Client: The target is an antitoxin Xre/MbcA/ParS-like toxin-binding domain-containing protein from Cyanobacteriota: MVLLKAVRRAGEELGLKPQEIDQAIGKRARYSSSERLPKGNNRNFVRQMKVQIQSSMDPHTQQMMIASVLRLHRSLSALVGGDITLMRHWMATANRHTGGVPREQLQDPGQLVKLVQYLDAMRGRP

My starting antibody Fv is: VH: QVQLKESGPGLVAPSQSLSITCTVSGFSLTRYYVHWVRQPPGKGLEWLGVISTDGDTAYNSALMSRLSINRDNSKSQVFLKLNSLQTDDTAIYYCARDGDGFPFGFEYWGQGTLVTVSA VL: DIQMTQSPASLSASVGETVTITCRASENINRFLAWYQHKQGKSPQLLVYNADFLAEGVPSRFSGSGSGTQFSLKINSLQPEDFGSYYCQHFGNSTWTFGGGTKLEIK

In silico complex, binder last:
Amino acid sequence: MVLLKAVRRAGEELGLKPQEIDQAIGKRARYSSSERLPKGNNRNFVRQMKVQIQSSMDPHTQQMMIASVLRLHRSLSALVGGDITLMRHWMATANRHTGGVPREQLQDPGQLVKLVQYLDAMRGRP
Amino acid sequence: QVQLKESGPGLVAPSQSLSITCTVSGFSLTRYYVHWVRQPPGKGLEWLGVISTDGDTAYNSALMSRLSINRDNSKSQVFLKLNSLQTDDTAIYYCARDGDGFPFGFEYWGQGTLVTVSA
Amino acid sequence: DIQMTQSPASLSASVGETVTITCRASENINRFLAWYQHKQGKSPQLLVYNADFLAEGVPSRFSGSGSGTQFSLKINSLQPEDFGSYYCQHFGNSTWTFGGGTKLEIK
Repeated sequence: MVLLKAVRRAGEELGLKPQEIDQAIGKRARYSSSERLPKGNNRNFVRQMKVQIQSSMDPHTQQMMIASVLRLHRSLSALVGGDITLMRHWMATANRHTGGVPREQLQDPGQLVKLVQYLDAMRGRP
Repeated sequence: QVQLKESGPGLVAPSQSLSITCTVSGFSLTRYYVHWVRQPPGKGLEWLGVISTDGDTAYNSALMSRLSINRDNSKSQVFLKLNSLQTDDTAIYYCARDGDGFPFGFEYWGQGTLVTVSA
Repeated sequence: DIQMTQSPASLSASVGETVTITCRASENINRFLAWYQHKQGKSPQLLVYNADFLAEGVPSRFSGSGSGTQFSLKINSLQPEDFGSYYCQHFGNSTWTFGGGTKLEIK
């Protein structure tokens, strides 16, 4: 999927680990830990049930998260002239203007929207 | 209250190694970059290097063969090591923290520690 | 590596005057420049970041300007406490580079 590949690439440039971007867009792998083994010990069956990749996020919210991460990347890249080290610095350090560490704030839909709004406002400056 | 304090050896002989400790308080080393800067007597400020929130480092290209920066997050300490000292390594050494938000100025500085390299 | 050329190297001015210090980058650095004040016996103090934003607690008589390769620090209505050295600093591409400094002496 083109958007999923694009958002993972953007996440890498922002300094996110693969697991962090997948978590933000609801695509992380999960083990199911709730199932009891049936009688007749079958470890392969339990492992297959525990390794099930599921999206925990509804499709509308997921699309909004993907679009917001791509917008964040575009806005931040424009502000720093494409300098990946400056993008990663901004993402990784505490920021009193946004109220936290952007790399952590990205995980929350409401905070991610605020990050995008902040960066877009900064881009509109001469 | 954000504070940084350098602790160094004062006097060191040429060809030896310099070790300086920056002890920080009021912030976590996992949330801010810490930089090292020096000023030789009668000269300007010289950036030495940085350690990131993830522990990655970058160095002044003129010094990178002799310089290393490490940290201990549990002790809130950042360490500077400079090998193969020469007399022109005499300077006041500072550690400094990046500021909040964009862009990246050094908002907080230690008091500095003088290191003299002399036979 | 980017070279930062700061001028003048030294400057004398009277209390109440306005002075301007300049910094030139060897290539386009966008707005990625800070200004510091450094008084002898004290630690450097951030004055301006992102070319024209005043750091917290810095008097409004200080102002930064510029982008690209040319930057200025202006000090209006000099006060006795403003004498000392001033440094510009570029940051980008995992490097931070200071200018050579300007020594401001009050006459």

Where does it sit?

Consultant: On a mostly helical surface, including hydrophobic L79, V80, L86 and W90, polar H89, and loops carrying D83, A94 and R96. Numbering is sequential along each chain, and binder residues are labelled heavy or light. Every structure and binding effect here comes from computation rather than experiment.

Client: True or false: heavy S52D binds less tightly than the starting design.

Consultant: False; it is predicted to bind more tightly. Neither serine nor aspartate at this CDR-H2 position touches the target steadily, so contacts don't explain the gain. This mutant becomes the running best.

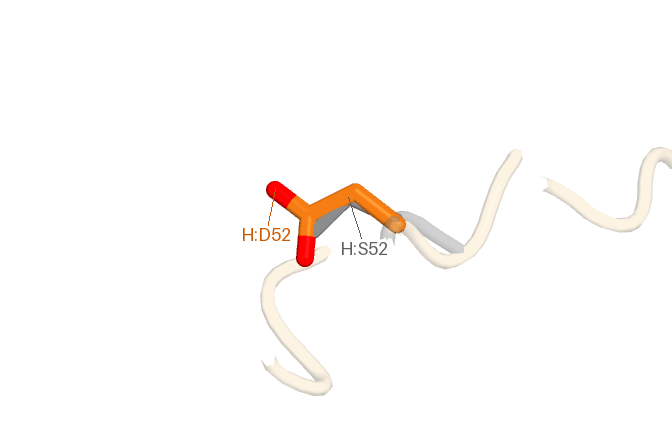
Heavy S52D has no target residue near enough to draw; close-ups show old side chains gray, new ones orange and target residues blue. These views use one predicted model apiece and draw its polar contacts as dashes; the text counts only contacts that most of the models share.

Client: Is binding enhanced by light F32V/F53Y/N93E?

Consultant: No, predicted binding is greatly diminished. In CDR-L1, valine keeps target L86 but loses V80. In CDR-L2, tyrosine adds target M122 alongside R125. In CDR-L3, the backbone hydrogen bond to target D83 disappears, as does light S94's to target T85. This mutant can't separate the three effects.

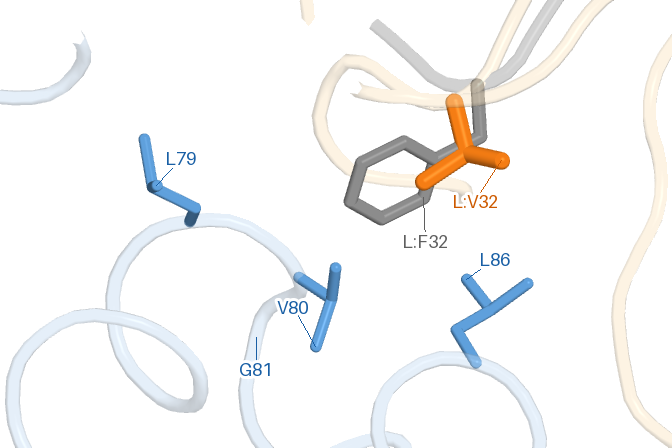
Light F32V with target L79, V80, G81 and L86.

Client: Would I regret ordering heavy Y32F/A58T with light F91L?

Consultant: No, it improves predicted binding. Heavy 32, in CDR-H1, rests against target A94 either way; heavy 58, in CDR-H2, makes no steady contact; light 91, in CDR-L3, still only grazes target L86. Elsewhere, heavy T53 gains target A92, heavy F104 gains V80, and light S94 adds a hydrogen bond to T85, though light F53 loses R125. The fit may shift subtly, but no single mutation earns the credit. All three carry forward.

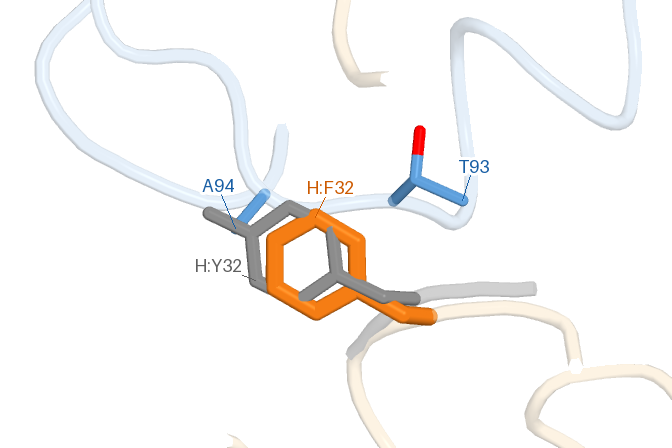
Heavy Y32F with target T93 and A94.

Client: What does light S94T do to affinity?

Consultant: It lowers predicted affinity sharply. This CDR-L3 serine hydrogen-bonds to target T85 through both backbone and side chain; threonine keeps only the backbone bond. Its extra methyl may prevent the hydroxyl from lining up.

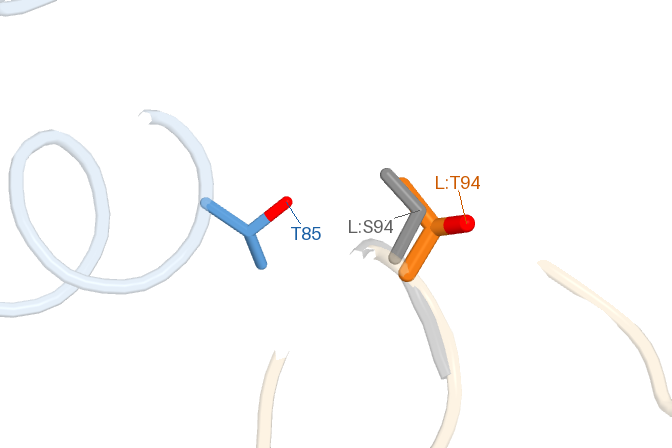
Light S94T with target T85.

Client: Should light N93G keep, gain or lose binding?

Consultant: It is expected to lose a great deal. The backbone hydrogen bond to target D83 goes, along with neighboring light S94's bonds to target T85. Asparagine probably holds CDR-L3 in a shape that neither glycine nor the earlier glutamate supports.

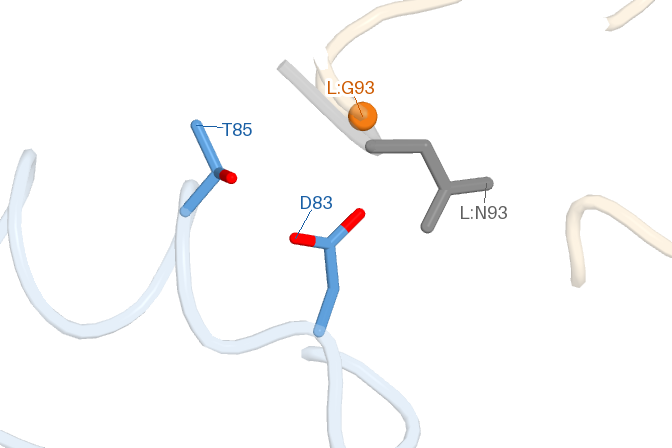
Light N93G with target D83 and T85.

Client: Does heavy D56N hurt binding?

Consultant: No, predicted binding is essentially unchanged. This CDR-H2 position has no steady contact, charged or neutral, although heavy F102 loses target M122 and heavy F104 loses V80. The running best stands.

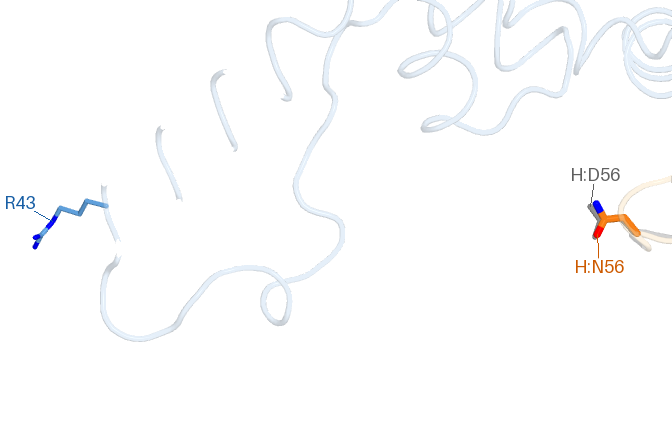
Heavy D56N with target R43.

Client: True or false: heavy G99R binds less tightly than the running best.

Consultant: True, far less tightly in the model. The CDR-H3 glycine just brushes target H89, whereas arginine puts positive charge beside target R96. Repulsion is a likely cause, and heavy F102 and F104 also lose some packing.

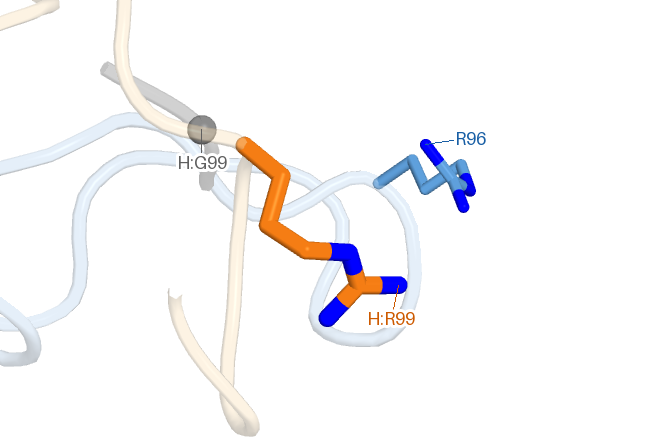
Heavy G99R with target R96.

Client: Is binding enhanced by heavy F32R/F102I with light L91A?

Consultant: No, the prediction is much weaker binding. Arginine keeps target A94 and adds a hydrogen bond to its backbone, while light 91 remains marginal. In CDR-H3, heavy F102 fills a pocket of target L76, L79, W90, Y118, L119 and M122; isoleucine retains only W90. That loss is a plausible cause, but it isn't isolated.

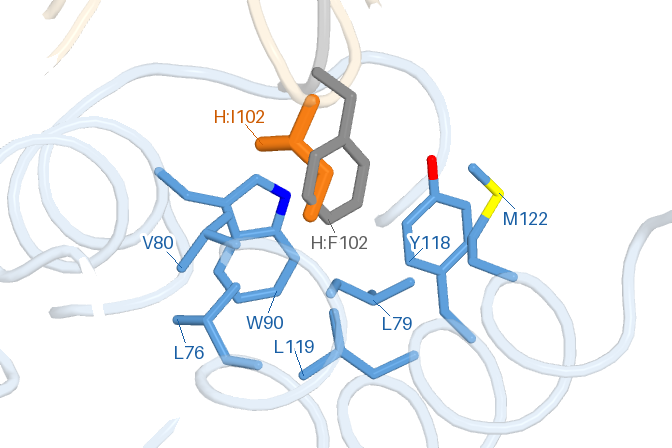
Heavy F102I with target L76, L79, V80, W90, Y118, L119 and M122.

Client: Would I regret ordering light F32V alone?

Consultant: Probably; predicted binding gets much worse. The ring spans target V80 and L86, while valine reaches only L86, suggesting this greasy patch needs a large side chain. This mutation could account for much of the earlier light-chain triple's loss.

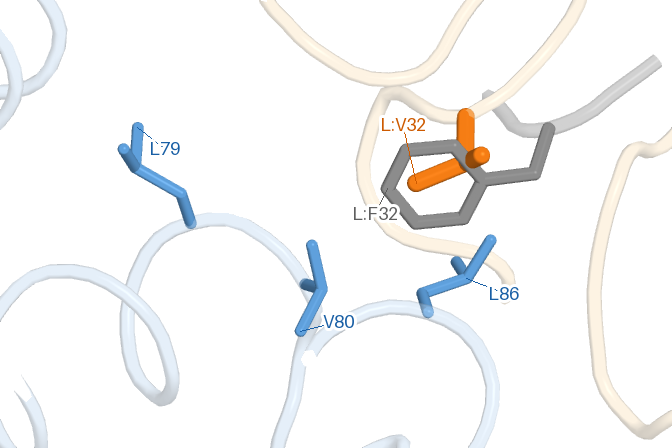
Light F32V with target L79, V80 and L86.

Client: What does heavy G101P do to affinity?

Consultant: It lowers computed affinity. Glycine lets CDR-H3 skim target H89, W90, A94 and N95. Proline presses against N95 and H97, while heavy F102 trades target L76 and L79 for L86. A stiffer backbone may displace that ring.

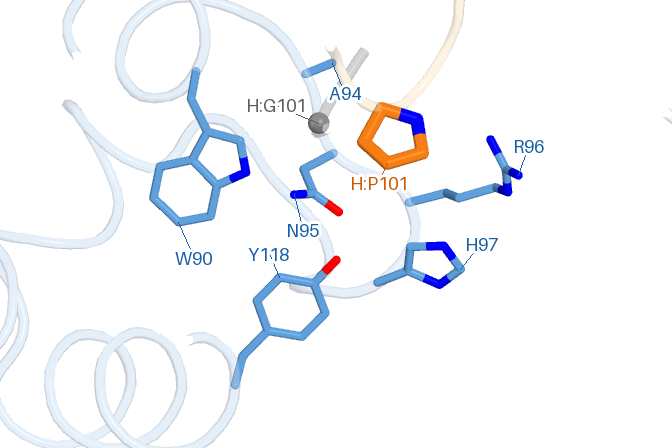
Heavy G101P with target W90, A94, N95, R96, H97 and Y118.

Client: Should heavy T30R keep, gain or lose binding?

Consultant: It is predicted to lose binding. Either side chain at this CDR-H1 position hardly reaches target A92, so the effect looks indirect: heavy R31 loses packing on target A94, heavy D100 its bond to R96's backbone, and heavy F102 its contact with L119.

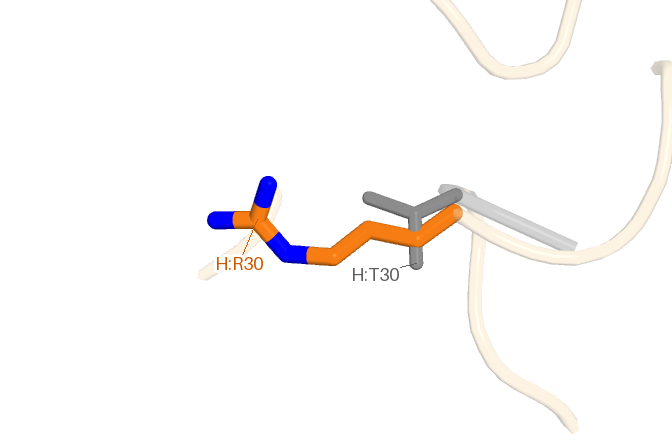
Heavy T30R, with no target residue near enough to draw.

Client: Does heavy P103E hurt binding?

Consultant: No, it is predicted to help. The CDR-H3 proline has no steady contact, but glutamate forms a salt bridge with target R96, which heavy D100 already engages. That added attraction probably explains the gain, and this is the new running best.

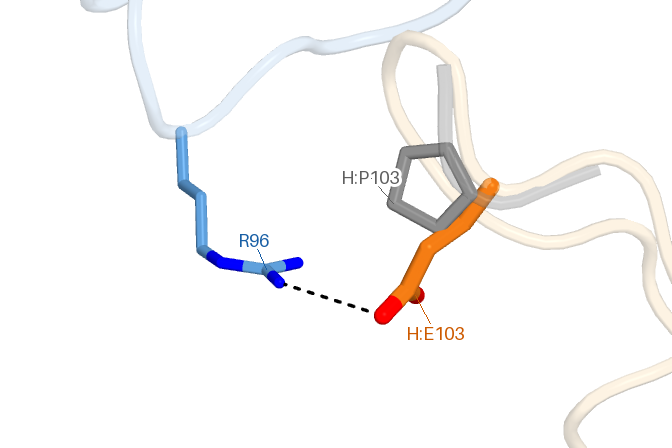
Heavy P103E with target R96.

Client: True or false: heavy Y33R binds less tightly than the running best.

Consultant: True, predicted binding is far weaker. The CDR-H1 tyrosine lies against target H89 and T93. With arginine, the model finds no reliable placement for the binder, so I can't describe new contacts. A flexible, charged chain may substitute poorly for that flat ring.

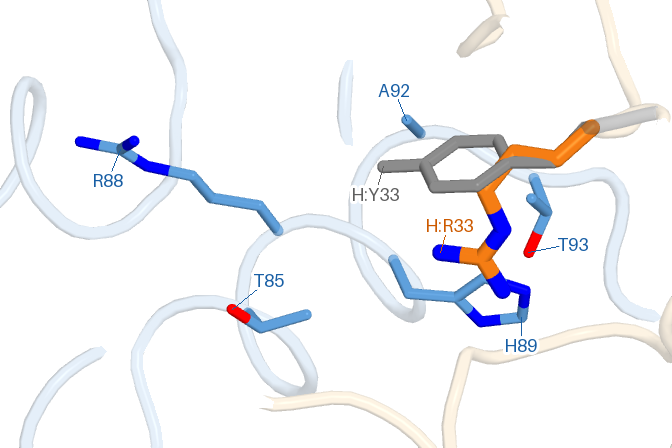
Heavy Y33R, laid onto the earlier design's pose, with target T85, R88, H89, A92 and T93.

Client: Is binding enhanced by heavy F102L?

Consultant: No, predicted binding is essentially unaltered. Leucine keeps target W90 and M122 but gives up L76, L79, V80 and L119. Contacts alone don't explain that tolerance; perhaps leucine covers the part of the pocket that matters most. The running best keeps phenylalanine.

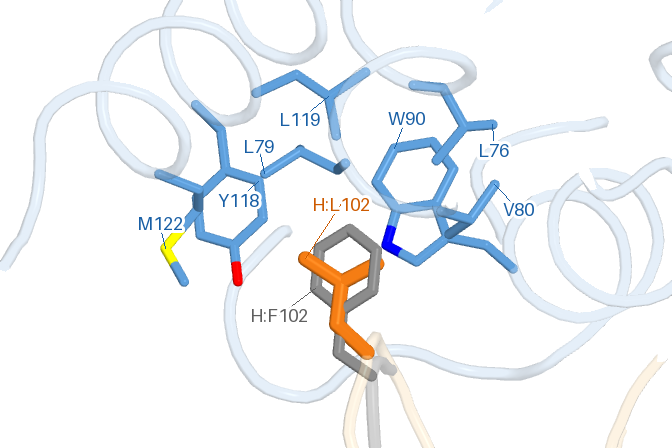
Heavy F102L with target L76, L79, V80, W90, Y118, L119 and M122.

Client: Would I regret ordering heavy G101Q/F104Y with light G92R?

Consultant: Probably; expected binding falls steeply. Glutamine packs against target N95 and H97, hydrogen-bonding to the latter. Tyrosine, also in CDR-H3, keeps target L86 and H89 and bonds to L86's backbone, but loses V80. Arginine in CDR-L3 turns a glancing contact into a salt bridge with target D83. Replacing both glycines may distort the loops despite these new bonds, though no mutation can be singled out.

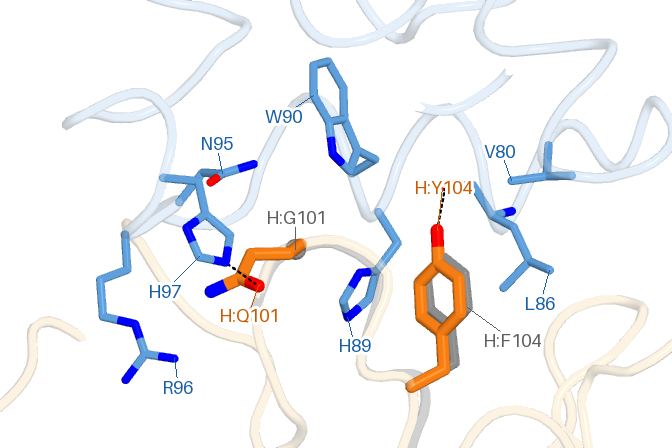
Heavy G101Q and F104Y with target V80, L86, H89, W90, N95, R96 and H97.

Client: What does heavy F102K do to affinity?

Consultant: It lowers predicted affinity. Of the ring's partners, lysine keeps only target M122, and heavy D100 stops packing against target R96. A charged tip presumably suits this hydrophobic pocket poorly.

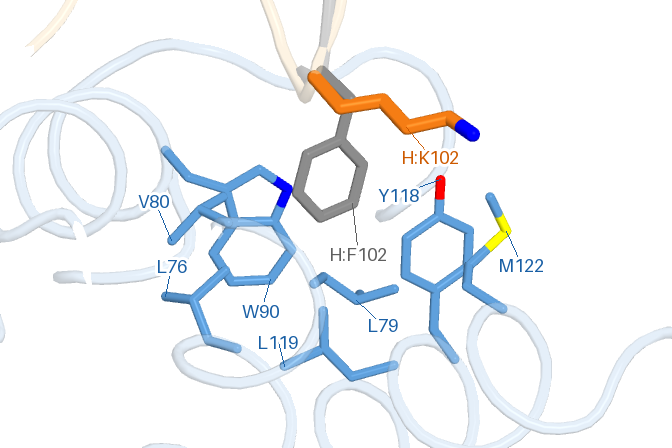
Heavy F102K with target L76, L79, V80, W90, Y118, L119 and M122.

Client: Should heavy F102V keep, gain or lose binding?

Consultant: It is expected to lose binding. Valine only grazes target W90 and M122, and heavy D100 again loses packing on target R96. Since leucine is tolerated, the pocket seems to need reach as well as hydrophobicity.

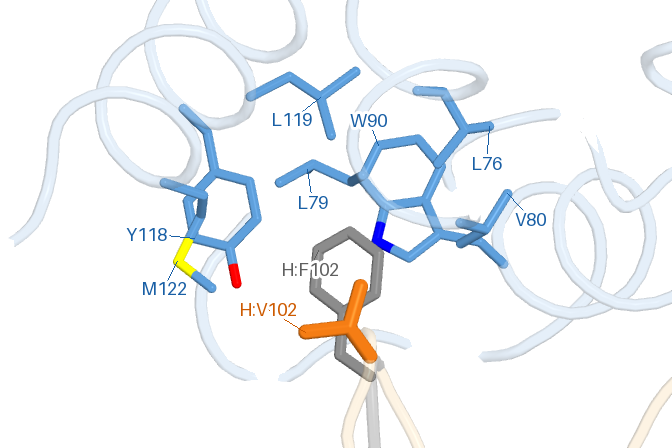
Heavy F102V with target L76, L79, V80, W90, Y118, L119 and M122.

Client: Which design is best overall?

Consultant: The one carrying heavy Y32F/S52D/A58T/P103E and light F91L. It is predicted to bind far better than the start, with a confidently modelled interface: VH: QVQLKESGPGLVAPSQSLSITCTVSGFSLTRFYVHWVRQPPGKGLEWLGVIDTDGDTTYNSALMSRLSINRDNSKSQVFLKLNSLQTDDTAIYYCARDGDGFEFGFEYWGQGTLVTVSA VL: DIQMTQSPASLSASVGETVTITCRASENINRFLAWYQHKQGKSPQLLVYNADFLAEGVPSRFSGSGSGTQFSLKINSLQPEDFGSYYCQHLGNSTWTFGGGTKLEIK

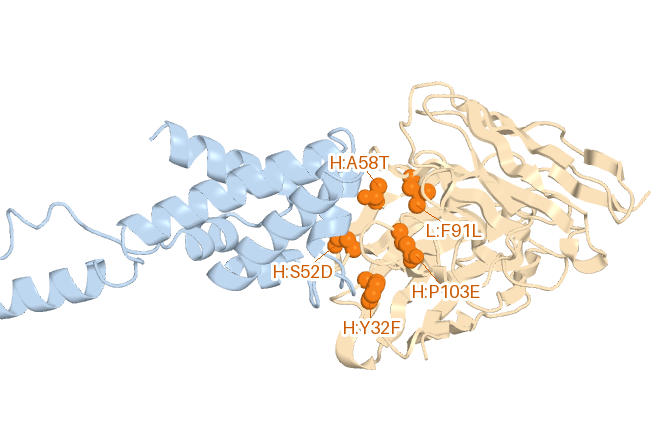
The final complex, target pale blue and binder pale orange, with side chains that differ from the start as orange spheres.

Client: So what does this target want?

Consultant: The predictions favor phenylalanine or leucine at heavy 102 for the pocket around target W90 and M122, and aromatic rings at light 32 and heavy 104 over target V80 and L86. Heavy Y33 belongs against target H89 and T93, with heavy D98 hydrogen-bonding to H89.

They also favor acids facing the target's positive charges: heavy D100 and E103 at R96, and heavy D54 at K17 and R103. Light N93 and S94 hold target D83 and T85 through hydrogen bonds that look sensitive to small changes, while heavy R31 pairs with target A94's backbone.

They argue against arginine at heavy 30, 33 or 99, valine or lysine at heavy 102, shrinking light F32, and replacing the glycine at heavy 101. Extra polar bonds alone don't guarantee better predicted binding; they seem to help when the loops and hydrophobic packing stay in place.